The binder covers an acidic surface of a DUF2750 domain-containing protein from Solirubrobacter, where an exposed β-strand runs into a loop rich in aspartate and glutamate, beside a patch of aromatic side chains. All structures and binding effects described here come from prediction, and none from measurement.

The target sequence is: MSTTEELQKRYDAWVDAVLAGGEIWIVGDDEHNTVFEDPEEDRDLNLLFSSRADAERHPEHGQVQAPPLPLADFPEVLDRVEARGEGLALWHGESWIVADPGPLAAELRERRGP

The starting design, a minibinder of 72 residues, is: MSEEKLEKVIRVIKENRDEIFYKDDEGRLRIRTKYKFLKKLLEENGVDASDLTKEDLDYIINLILLNFFIFN

Computed backbone of the complex, before any changes:
């Protein structure tokens, strides 16, 4: 969490993993996904893992929900997150980064191809 | 931050887990990670937070999220 370059690498790693795996994993209970507070902004952050293994590593975050969100539908999910005024916590490995849903949705639409 | 202060921070987080990880009125699990909340929690528990940098607070957030305190 030191430089803009490091943050960009974390963001890119999450995106690359999701593009390769085609699935986005969330945690919570039977009815709700787990969220945490943006440290600086007045909004909730939706916790999104690039793999099932990462989502399972810390059961204190909640139960891994099944089935995962498919990449094919995910940009539209992000549009709804943006409409609610919420943000994202993109989790990959032992690192995470705050991200905005609009720019991420645009990038995923561009990179997933036709 | 110093190793002594870090040990106090870890103790405060462990002792106040239910204020950090909680279910809201709708039953949703929430994790309180706002900088102002963390500073207030530390101060209320006798740990001076006035000299904590953003980097220090981000480190504390990572400790909370990685759950190191729960498995010790």
């Amino acid at each position: 969490m030191s430089t803009t370059e490091e943050l960009q690498k974390r963001y890119d790693a999450w995106v690359d993993a999701v593009l390769a795996g085609g699935e986005i994993w969330i945690v919570g209970d039977d009815e709700h996904n787990t969220v945490f507070e943006d440290p600086e902004e007045d909004r909730d952050l939706n916790l999104l893992f690039s793999s099932r293994a990462d989502a399972e590593r810390h059961p204190e975050h909640g139960q891994v929900q099944a089935p995962p969100l498919p990449l094919a539908d995910f940009p539209e999910v992000l549009d709804r997150v943006e409409a609610r005024g919420e943000g994202l916590a993109l989790w990959h490995g032992e690192s995470w980064i705050v991200a905005d849903p609009g720019p991420l949705a645009a990038e995923l639409r561009e990179r997933r191809g036709p | 931050m110093s190793e002594e202060k870090l040990e106090k921070v870890i103790r405060v987080i462990k002792e106040n887990r239910d204020e950090i990880f909680y279910k809201d009125d709708e039953g949703r699990l929430r994790i309180r990670t706002k900088y102002k909340f963390l500073k207030k929690l530390l101060e209320e528990n006798g740990v001076d937070a006035s000299d904590l940098t953003k980097e220090d607070l981000d480190y504390i957030i990572n400790l909370i999220l990685l759950n190191f305190f729960i498995f010790n």

In the starting model, the binder's second strand pairs with the target backbone at Val35 and Glu37, and its third helix lies against target Phe36, Trp91 and Trp96. Each step makes several replacements in the incumbent, the best binder so far.

The first step combines Arg17His, Arg28Gln and Thr33His, and is far inferior by the score. In the incumbent, binder Arg28 rests against target His32 and Val35, Thr33 hydrogen-bonds to target Glu37, and Arg17 only grazes target Glu60. The variant cannot be placed reliably, so the cost of removing two positive charges near an acidic surface remains a conjecture.

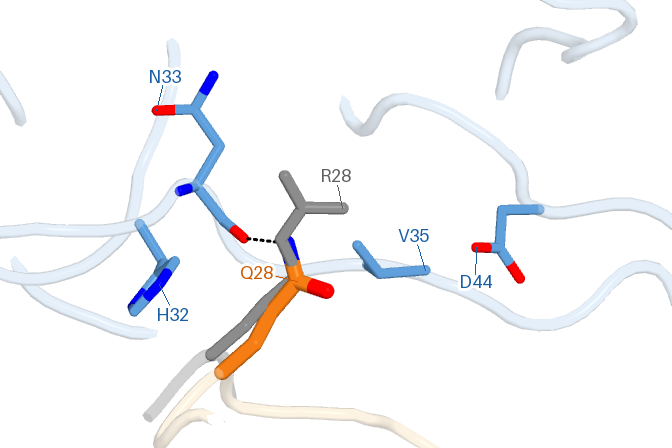
Arg28Gln is shown near target His32, Val35 and Asp44, with the old side chain gray, the new one orange and target residues blue. These views use one predicted model apiece and draw its polar contacts as dashes; a bond that most other predictions lack is treated as absent in the text.

Glu26Phe, Leu29Met and Lys54Glu together are predicted to be damaging. Before replacement, Glu26 is peripheral, Leu29 sits against target Thr34 and His61, and Lys54 forms a salt bridge from the third helix to target Glu40. Reversing that charge could turn attraction into repulsion, although no dependable model of the complex emerges.

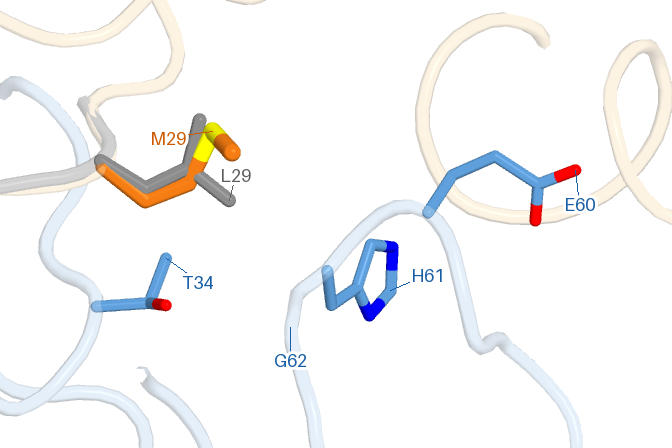
Leu29Met is shown with target Thr34, Glu60, His61 and Gly62.

With Phe21Leu, Arg32Trp and Asn67Ser, the design is greatly inferior by the score. Binder Arg32 ordinarily pairs with target Glu37, while Asn67 hydrogen-bonds to target Glu60, which Phe21 scarcely reaches. Tryptophan cannot supply the arginine's salt bridge, but the new contacts are too uncertain to interpret.

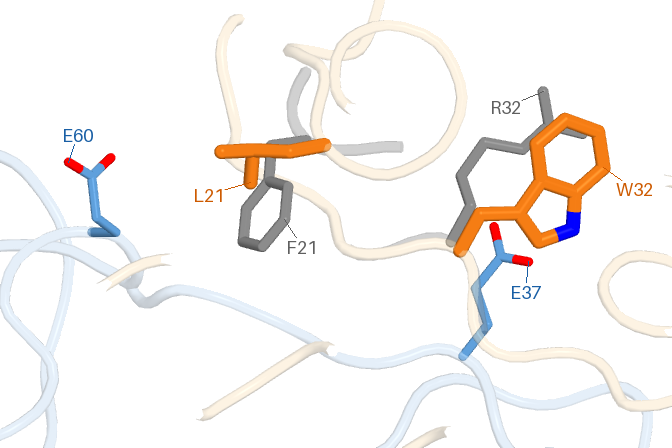
Arg32Trp and Phe21Leu appear with target Glu37 and Glu60.

The next step, Tyr22Val, Asp58Asn and Ile70Pro, is far superior by the score and becomes the incumbent. These positions, in the first strand, third helix and terminal loop, make no persistent target contact before or after. Elsewhere, binder Lys23 and Arg28 gain salt bridges to target Asp29 and Asp44 respectively, and Phe21 settles against target Glu60 as Asn67 loses its hydrogen bond there. Removing a negative charge may suit the acidic target, and proline may stiffen the loop, but no single replacement can be credited.

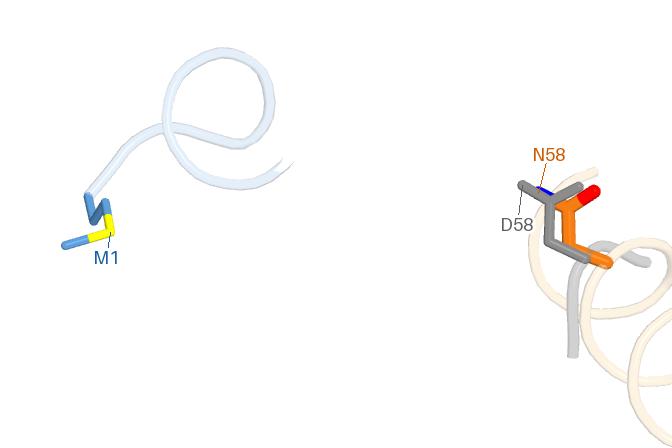
Asp58Asn is drawn with target Met1.

Arg28Met with Lys34Glu is predicted to be severely damaging. Methionine preserves the packing against target His32 and Val35 but forfeits the incumbent's salt bridges to target Asp44 and Glu86. In the following binder loop, Glu34 gives up the bridge to target Asp42 and brings a like charge close to target Glu37. Both changes plausibly erode charge complementarity.

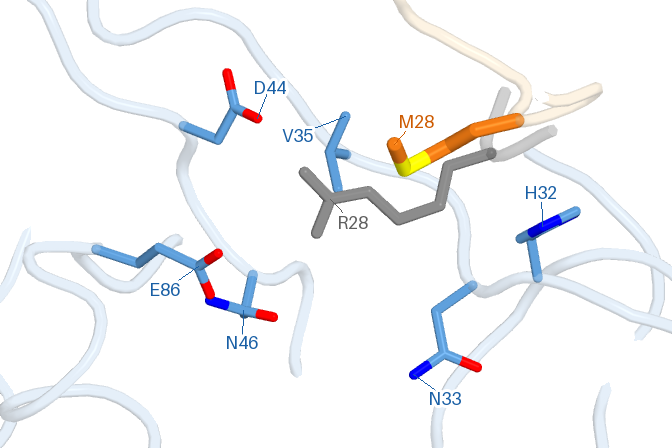
Arg28Met is shown among target His32, Val35, Asp44 and Glu86.

Introducing Asn62Met and Asn67Ser leaves the score essentially unchanged, and the incumbent stays. Binder position 62 loses its hydrogen bond to target Trp96, while Ser67 forms one to target Glu60, and Phe21 ceases to pack there. The changes may offset one another, or these contacts may simply matter little.

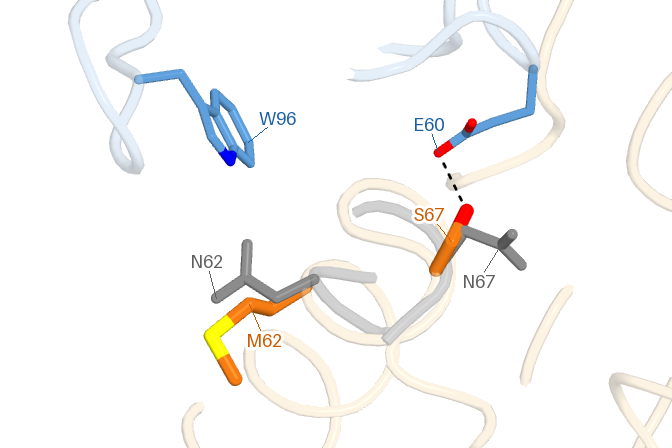
Asn67Ser and Asn62Met appear with target Glu60 and Trp96.

The pair Arg28Lys and Tyr35Ala is inferior by a wide margin. Lysine keeps the charge, yet makes neither salt bridge to target Asp44 or Glu86, suggesting that the reach and branched head of arginine matter. In the binder's second helix, Ala35 retains the backbone hydrogen bond to target Pro39 but loses the ring's packing against Pro39 and Glu40. Either loss could be responsible.

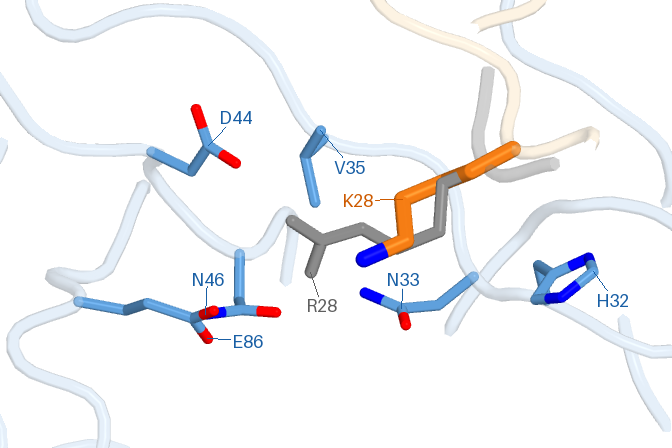
Arg28Lys is drawn with target His32, Val35, Asp44 and Glu86.

Leu29Ile and Arg30Thr, both in the second strand, are predicted to be damaging. Isoleucine maintains the backbone pairing and still meets target Thr34, but no longer His61. The short, neutral threonine keeps target Val35 while losing the contact with Glu37 and the salt bridge to Asp44. Strand pairing alone appears insufficient to preserve the score.

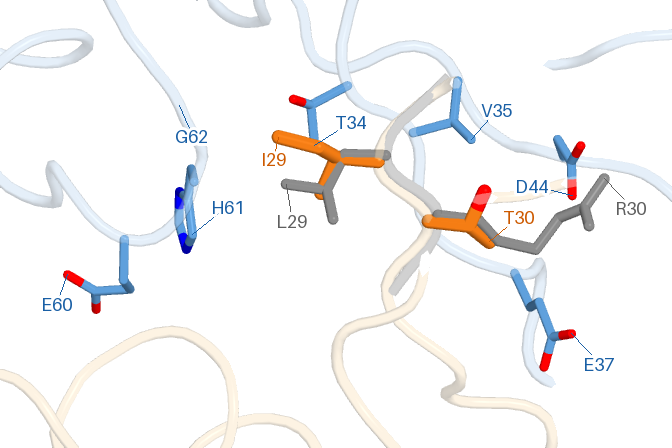
Leu29Ile and Arg30Thr are shown with target Thr34, Val35, Glu37, Asp44 and His61.

A step comprising Leu29Tyr, Lys54Leu and Ile64Leu proves far inferior by the score. Tyrosine touches target Gly28 and Gly62 in place of His61, Leu54 cannot form the salt bridge to target Glu40, and position 64 has little contact in either form. Binder Thr33 and Lys34 also lose their backbone hydrogen bonds to target Glu37, so the disturbance seems to spread beyond the replaced residues.

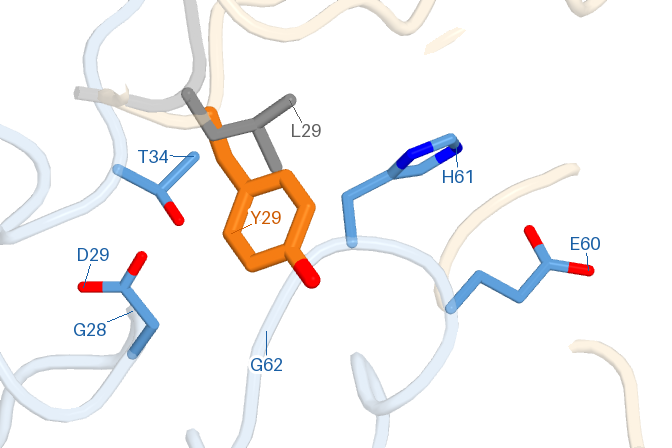
Leu29Tyr appears among target Gly28, Thr34, His61 and Gly62.

Combining Phe21Tyr, Arg30His and Lys34Met gives a design that scores as inferior. His30 offers target Asp44 a hydrogen bond in place of a salt bridge, Met34 touches target Asp42 without pairing charges, and Tyr21 only brushes target Glu60. The bridges from binder Lys23 to target Asp29 and from Arg28 to target Asp44 also disappear, and new hydrogen bonds from Arg28 apparently fail to compensate.

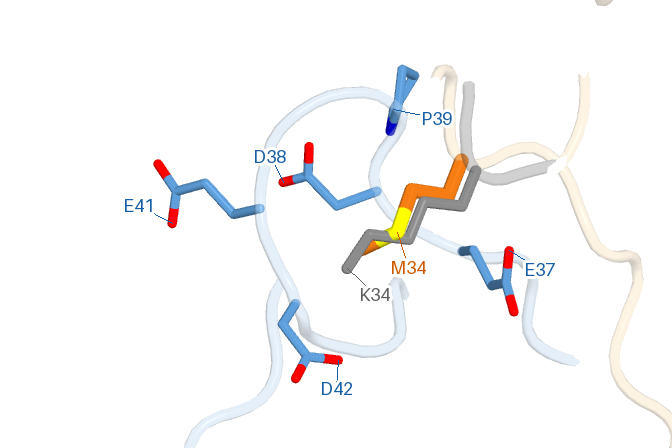
Lys34Met is shown beside target Glu37, Asp38, Glu41 and Asp42.

For Gly27Thr with Thr33Arg, the predicted damage is large. Binder Gly27 lies at the fringe of the interface near target Asp29 and His32, whereas Thr33 fits against target Phe36 and bonds to Glu37. Arginine may be too bulky there, or threonine may resist a backbone shape open to glycine; without a trustworthy model, neither idea can be checked.

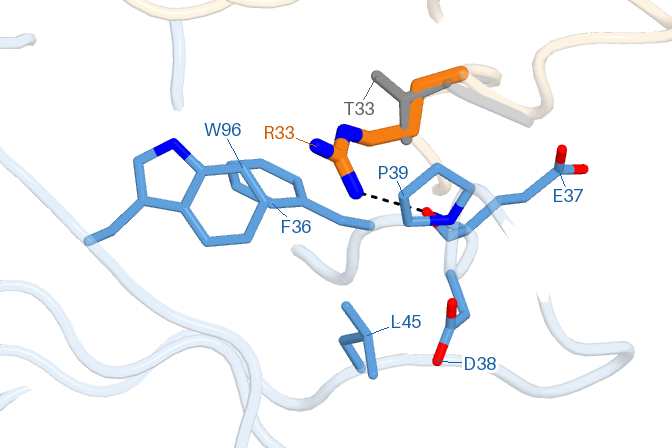
Thr33Arg is drawn with target Phe36, Glu37, Pro39 and Trp96.

Leu29Phe and Thr33Ser yield a much inferior score. Phenylalanine keeps the leucine's partners, target Thr34 and His61, and serine still touches target Phe36. Around target Glu37, however, the backbone hydrogen bonds from binder positions 33 and 34 and the Arg32 salt bridge vanish, although Arg30 gains a bridge. The threonine methyl may help to shape this loop, or the larger ring may displace the strand.

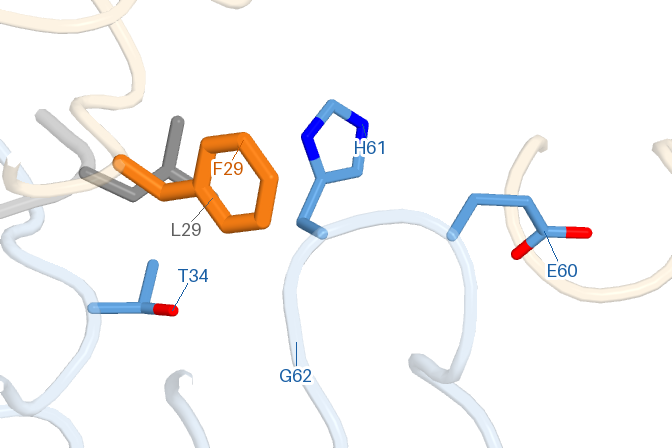
Leu29Phe appears with target Thr34, Glu60, His61 and Gly62.

Arg30Lys with Leu65Ile is predicted to be advantageous, and both replacements pass into the incumbent. Lys30 retains the packing against target Val35 and Glu37 and the salt bridge to Asp44. In the third helix, Ile65 occupies the same patch of target Phe36, Trp91 and Trp96 and keeps its backbone hydrogen bond to target His61. A subtly better fit is possible, but the unchanged partners do not explain the gain.

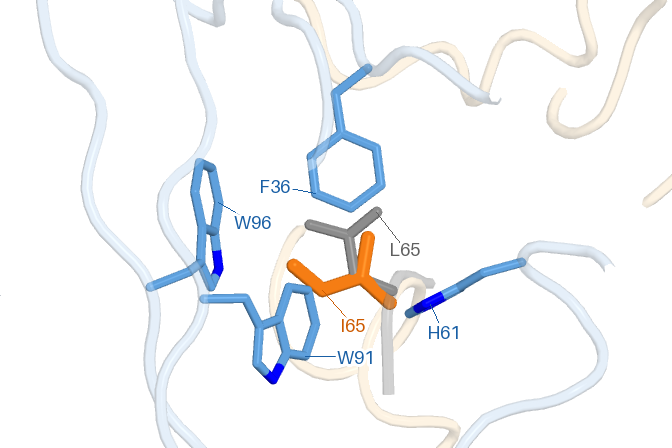
Leu65Ile is shown among target Phe36, His61, Trp91 and Trp96.

Against this incumbent, Arg17Lys and Asn62Thr are inferior by the score. Lys17 gains a salt bridge from the first helix to target Glu60, and Thr62 adds contact with target Trp91 while still bonding to Trp96. These gains may be outweighed elsewhere, since binder Arg32 and Lys34 lose their bridges to target Glu37 and Asp42, and Ile65 parts from target Trp96.

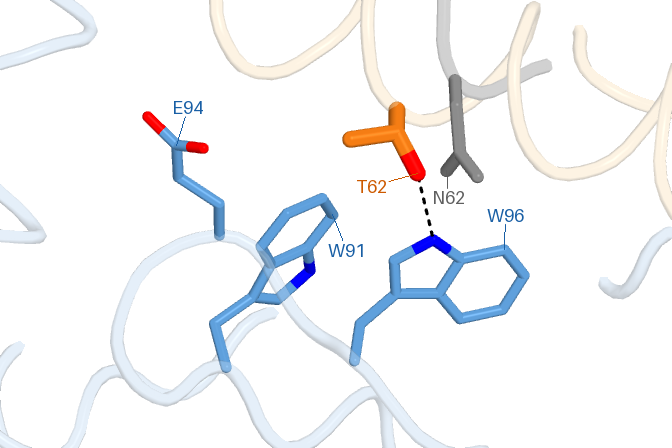
Asn62Thr is drawn with target Trp91, Glu94 and Trp96.

When Arg17Lys and Asn62Thr are joined by Phe69Tyr, the result is again inferior to the incumbent. In the terminal loop, Tyr69 hydrogen-bonds to the backbone of target Arg57, where phenylalanine had no lasting contact. Lys17 again reaches target Glu60, but the same two loop salt bridges are missing, which may explain why the extra bond brings no rescue.

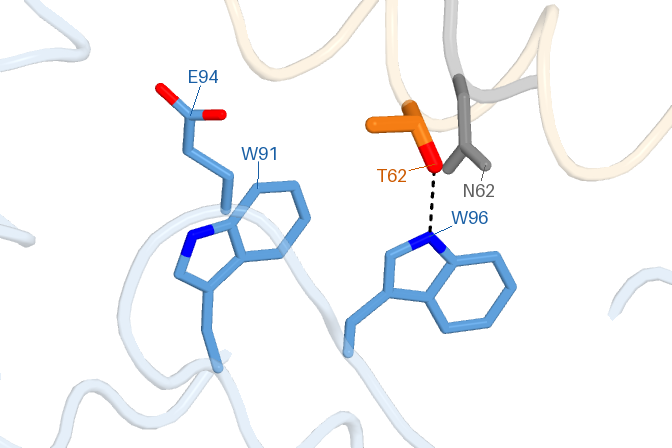
Asn62Thr is shown in this variant beside target Trp91, Glu94 and Trp96.

Phe21Tyr and Ile31Thr are predicted to be tolerated, scoring about level with the incumbent, and are not adopted. Thr31 preserves the backbone bonds to target Val35 and Glu37 and the contact with Phe36, perhaps because it shares isoleucine's β-branched shape. Tyr21 leaves target Glu60, and the contacts of binder Lys23 with target Asp29 and of Leu29 with target His61 lapse without evident cost.

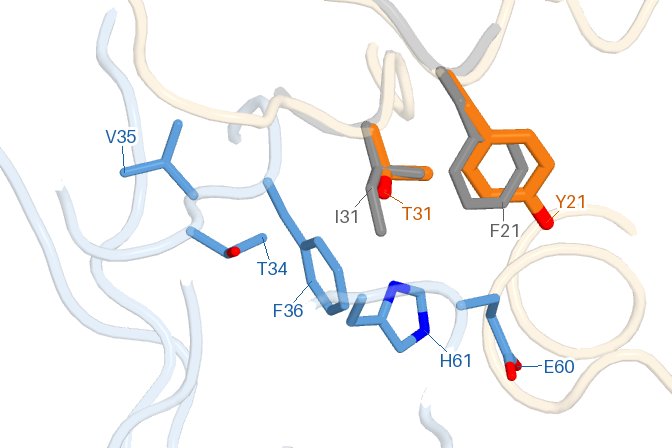
Ile31Thr and Phe21Tyr appear with target Val35, Phe36, Glu60 and His61.

The replacements Lys8Glu and Asn67Tyr are together predicted to be damaging. Neither new side chain holds a target contact, and of the originals only Asn67 grazes target Glu60. Binder Lys34 loses its bridge to target Asp42, and Leu66 loses contact with target His58. The effect seems indirect, possibly reflecting a more negative binder facing an acidic surface.

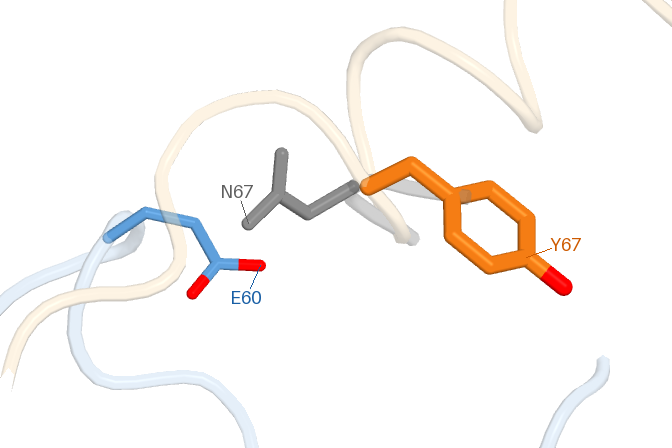
Asn67Tyr is shown with target Glu60.

Lys8Glu and Asn67Tyr with Phe69Tyr added also score as inferior to the incumbent. Tyr69 now leans on target Glu60, while positions 8 and 67 remain disengaged. Binder Arg32 and Lys34 lose their salt bridges and Ile65 loses target Trp96, so a peripheral gain again appears not to repay central losses.

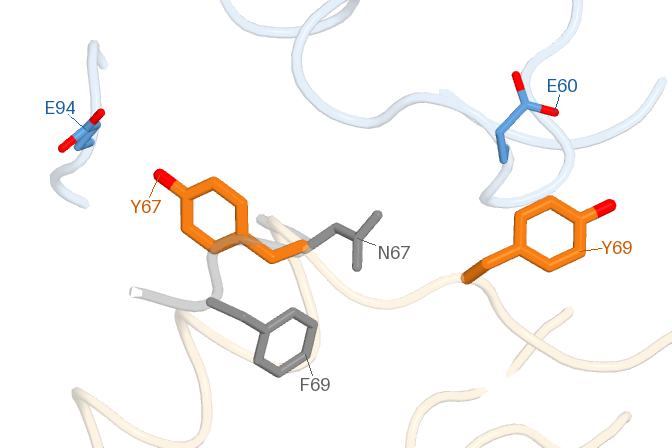
Phe69Tyr and Asn67Tyr are drawn with target Glu60 and Glu94, with the old binder laid onto the new pose.

The best design overall carries Tyr22Val, Arg30Lys, Asp58Asn, Leu65Ile and Ile70Pro. It is far superior to the start by the score, and its interface is modelled with confidence.

Its sequence is: MSEEKLEKVIRVIKENRDEIFVKDDEGRLKIRTKYKFLKKLLEENGVDASDLTKEDLNYIINLIILNFFPFN

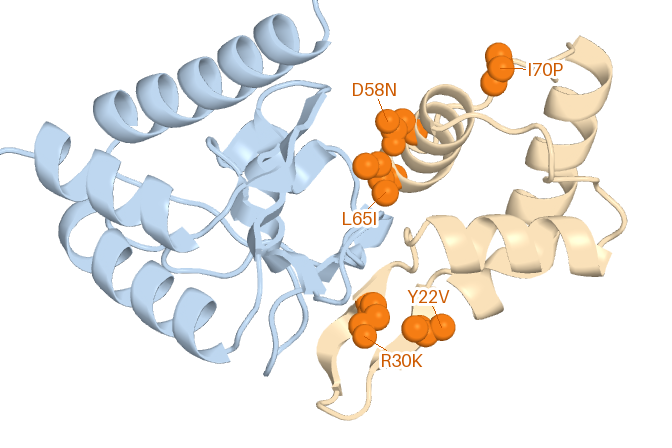
The whole final complex is shown with the target pale blue, the binder pale orange and the side chains that differ from the start as orange spheres.

The predictions favor a binder that pairs its backbone at positions 29 and 31 with target Val35 and Glu37 and surrounds that strand with well-placed positive charges. Arg28 serves target Asp44 and Glu86, lysine or arginine at 30 serves Asp44, and Arg32, Lys34 and Lys54 meet target Glu37, Asp42 and Glu40 respectively. The favored binder also has leucine at 29, threonine at 33, tyrosine at 35 against target Pro39, and a branched aliphatic residue at 65 on the aromatic patch. Away from direct contact, Val22, Asn58 and Pro70 are favored as a group, while position 31 tolerates threonine.

Because replacements always come in combination, these individual preferences are inferences. The predictions nonetheless weigh against neutralizing or reversing the interface's positive charges, replacing binder Arg28, Leu29 or Thr33 even conservatively, and gaining contacts near target Glu60 at the expense of the loop's bonds to target Glu37 and Asp42.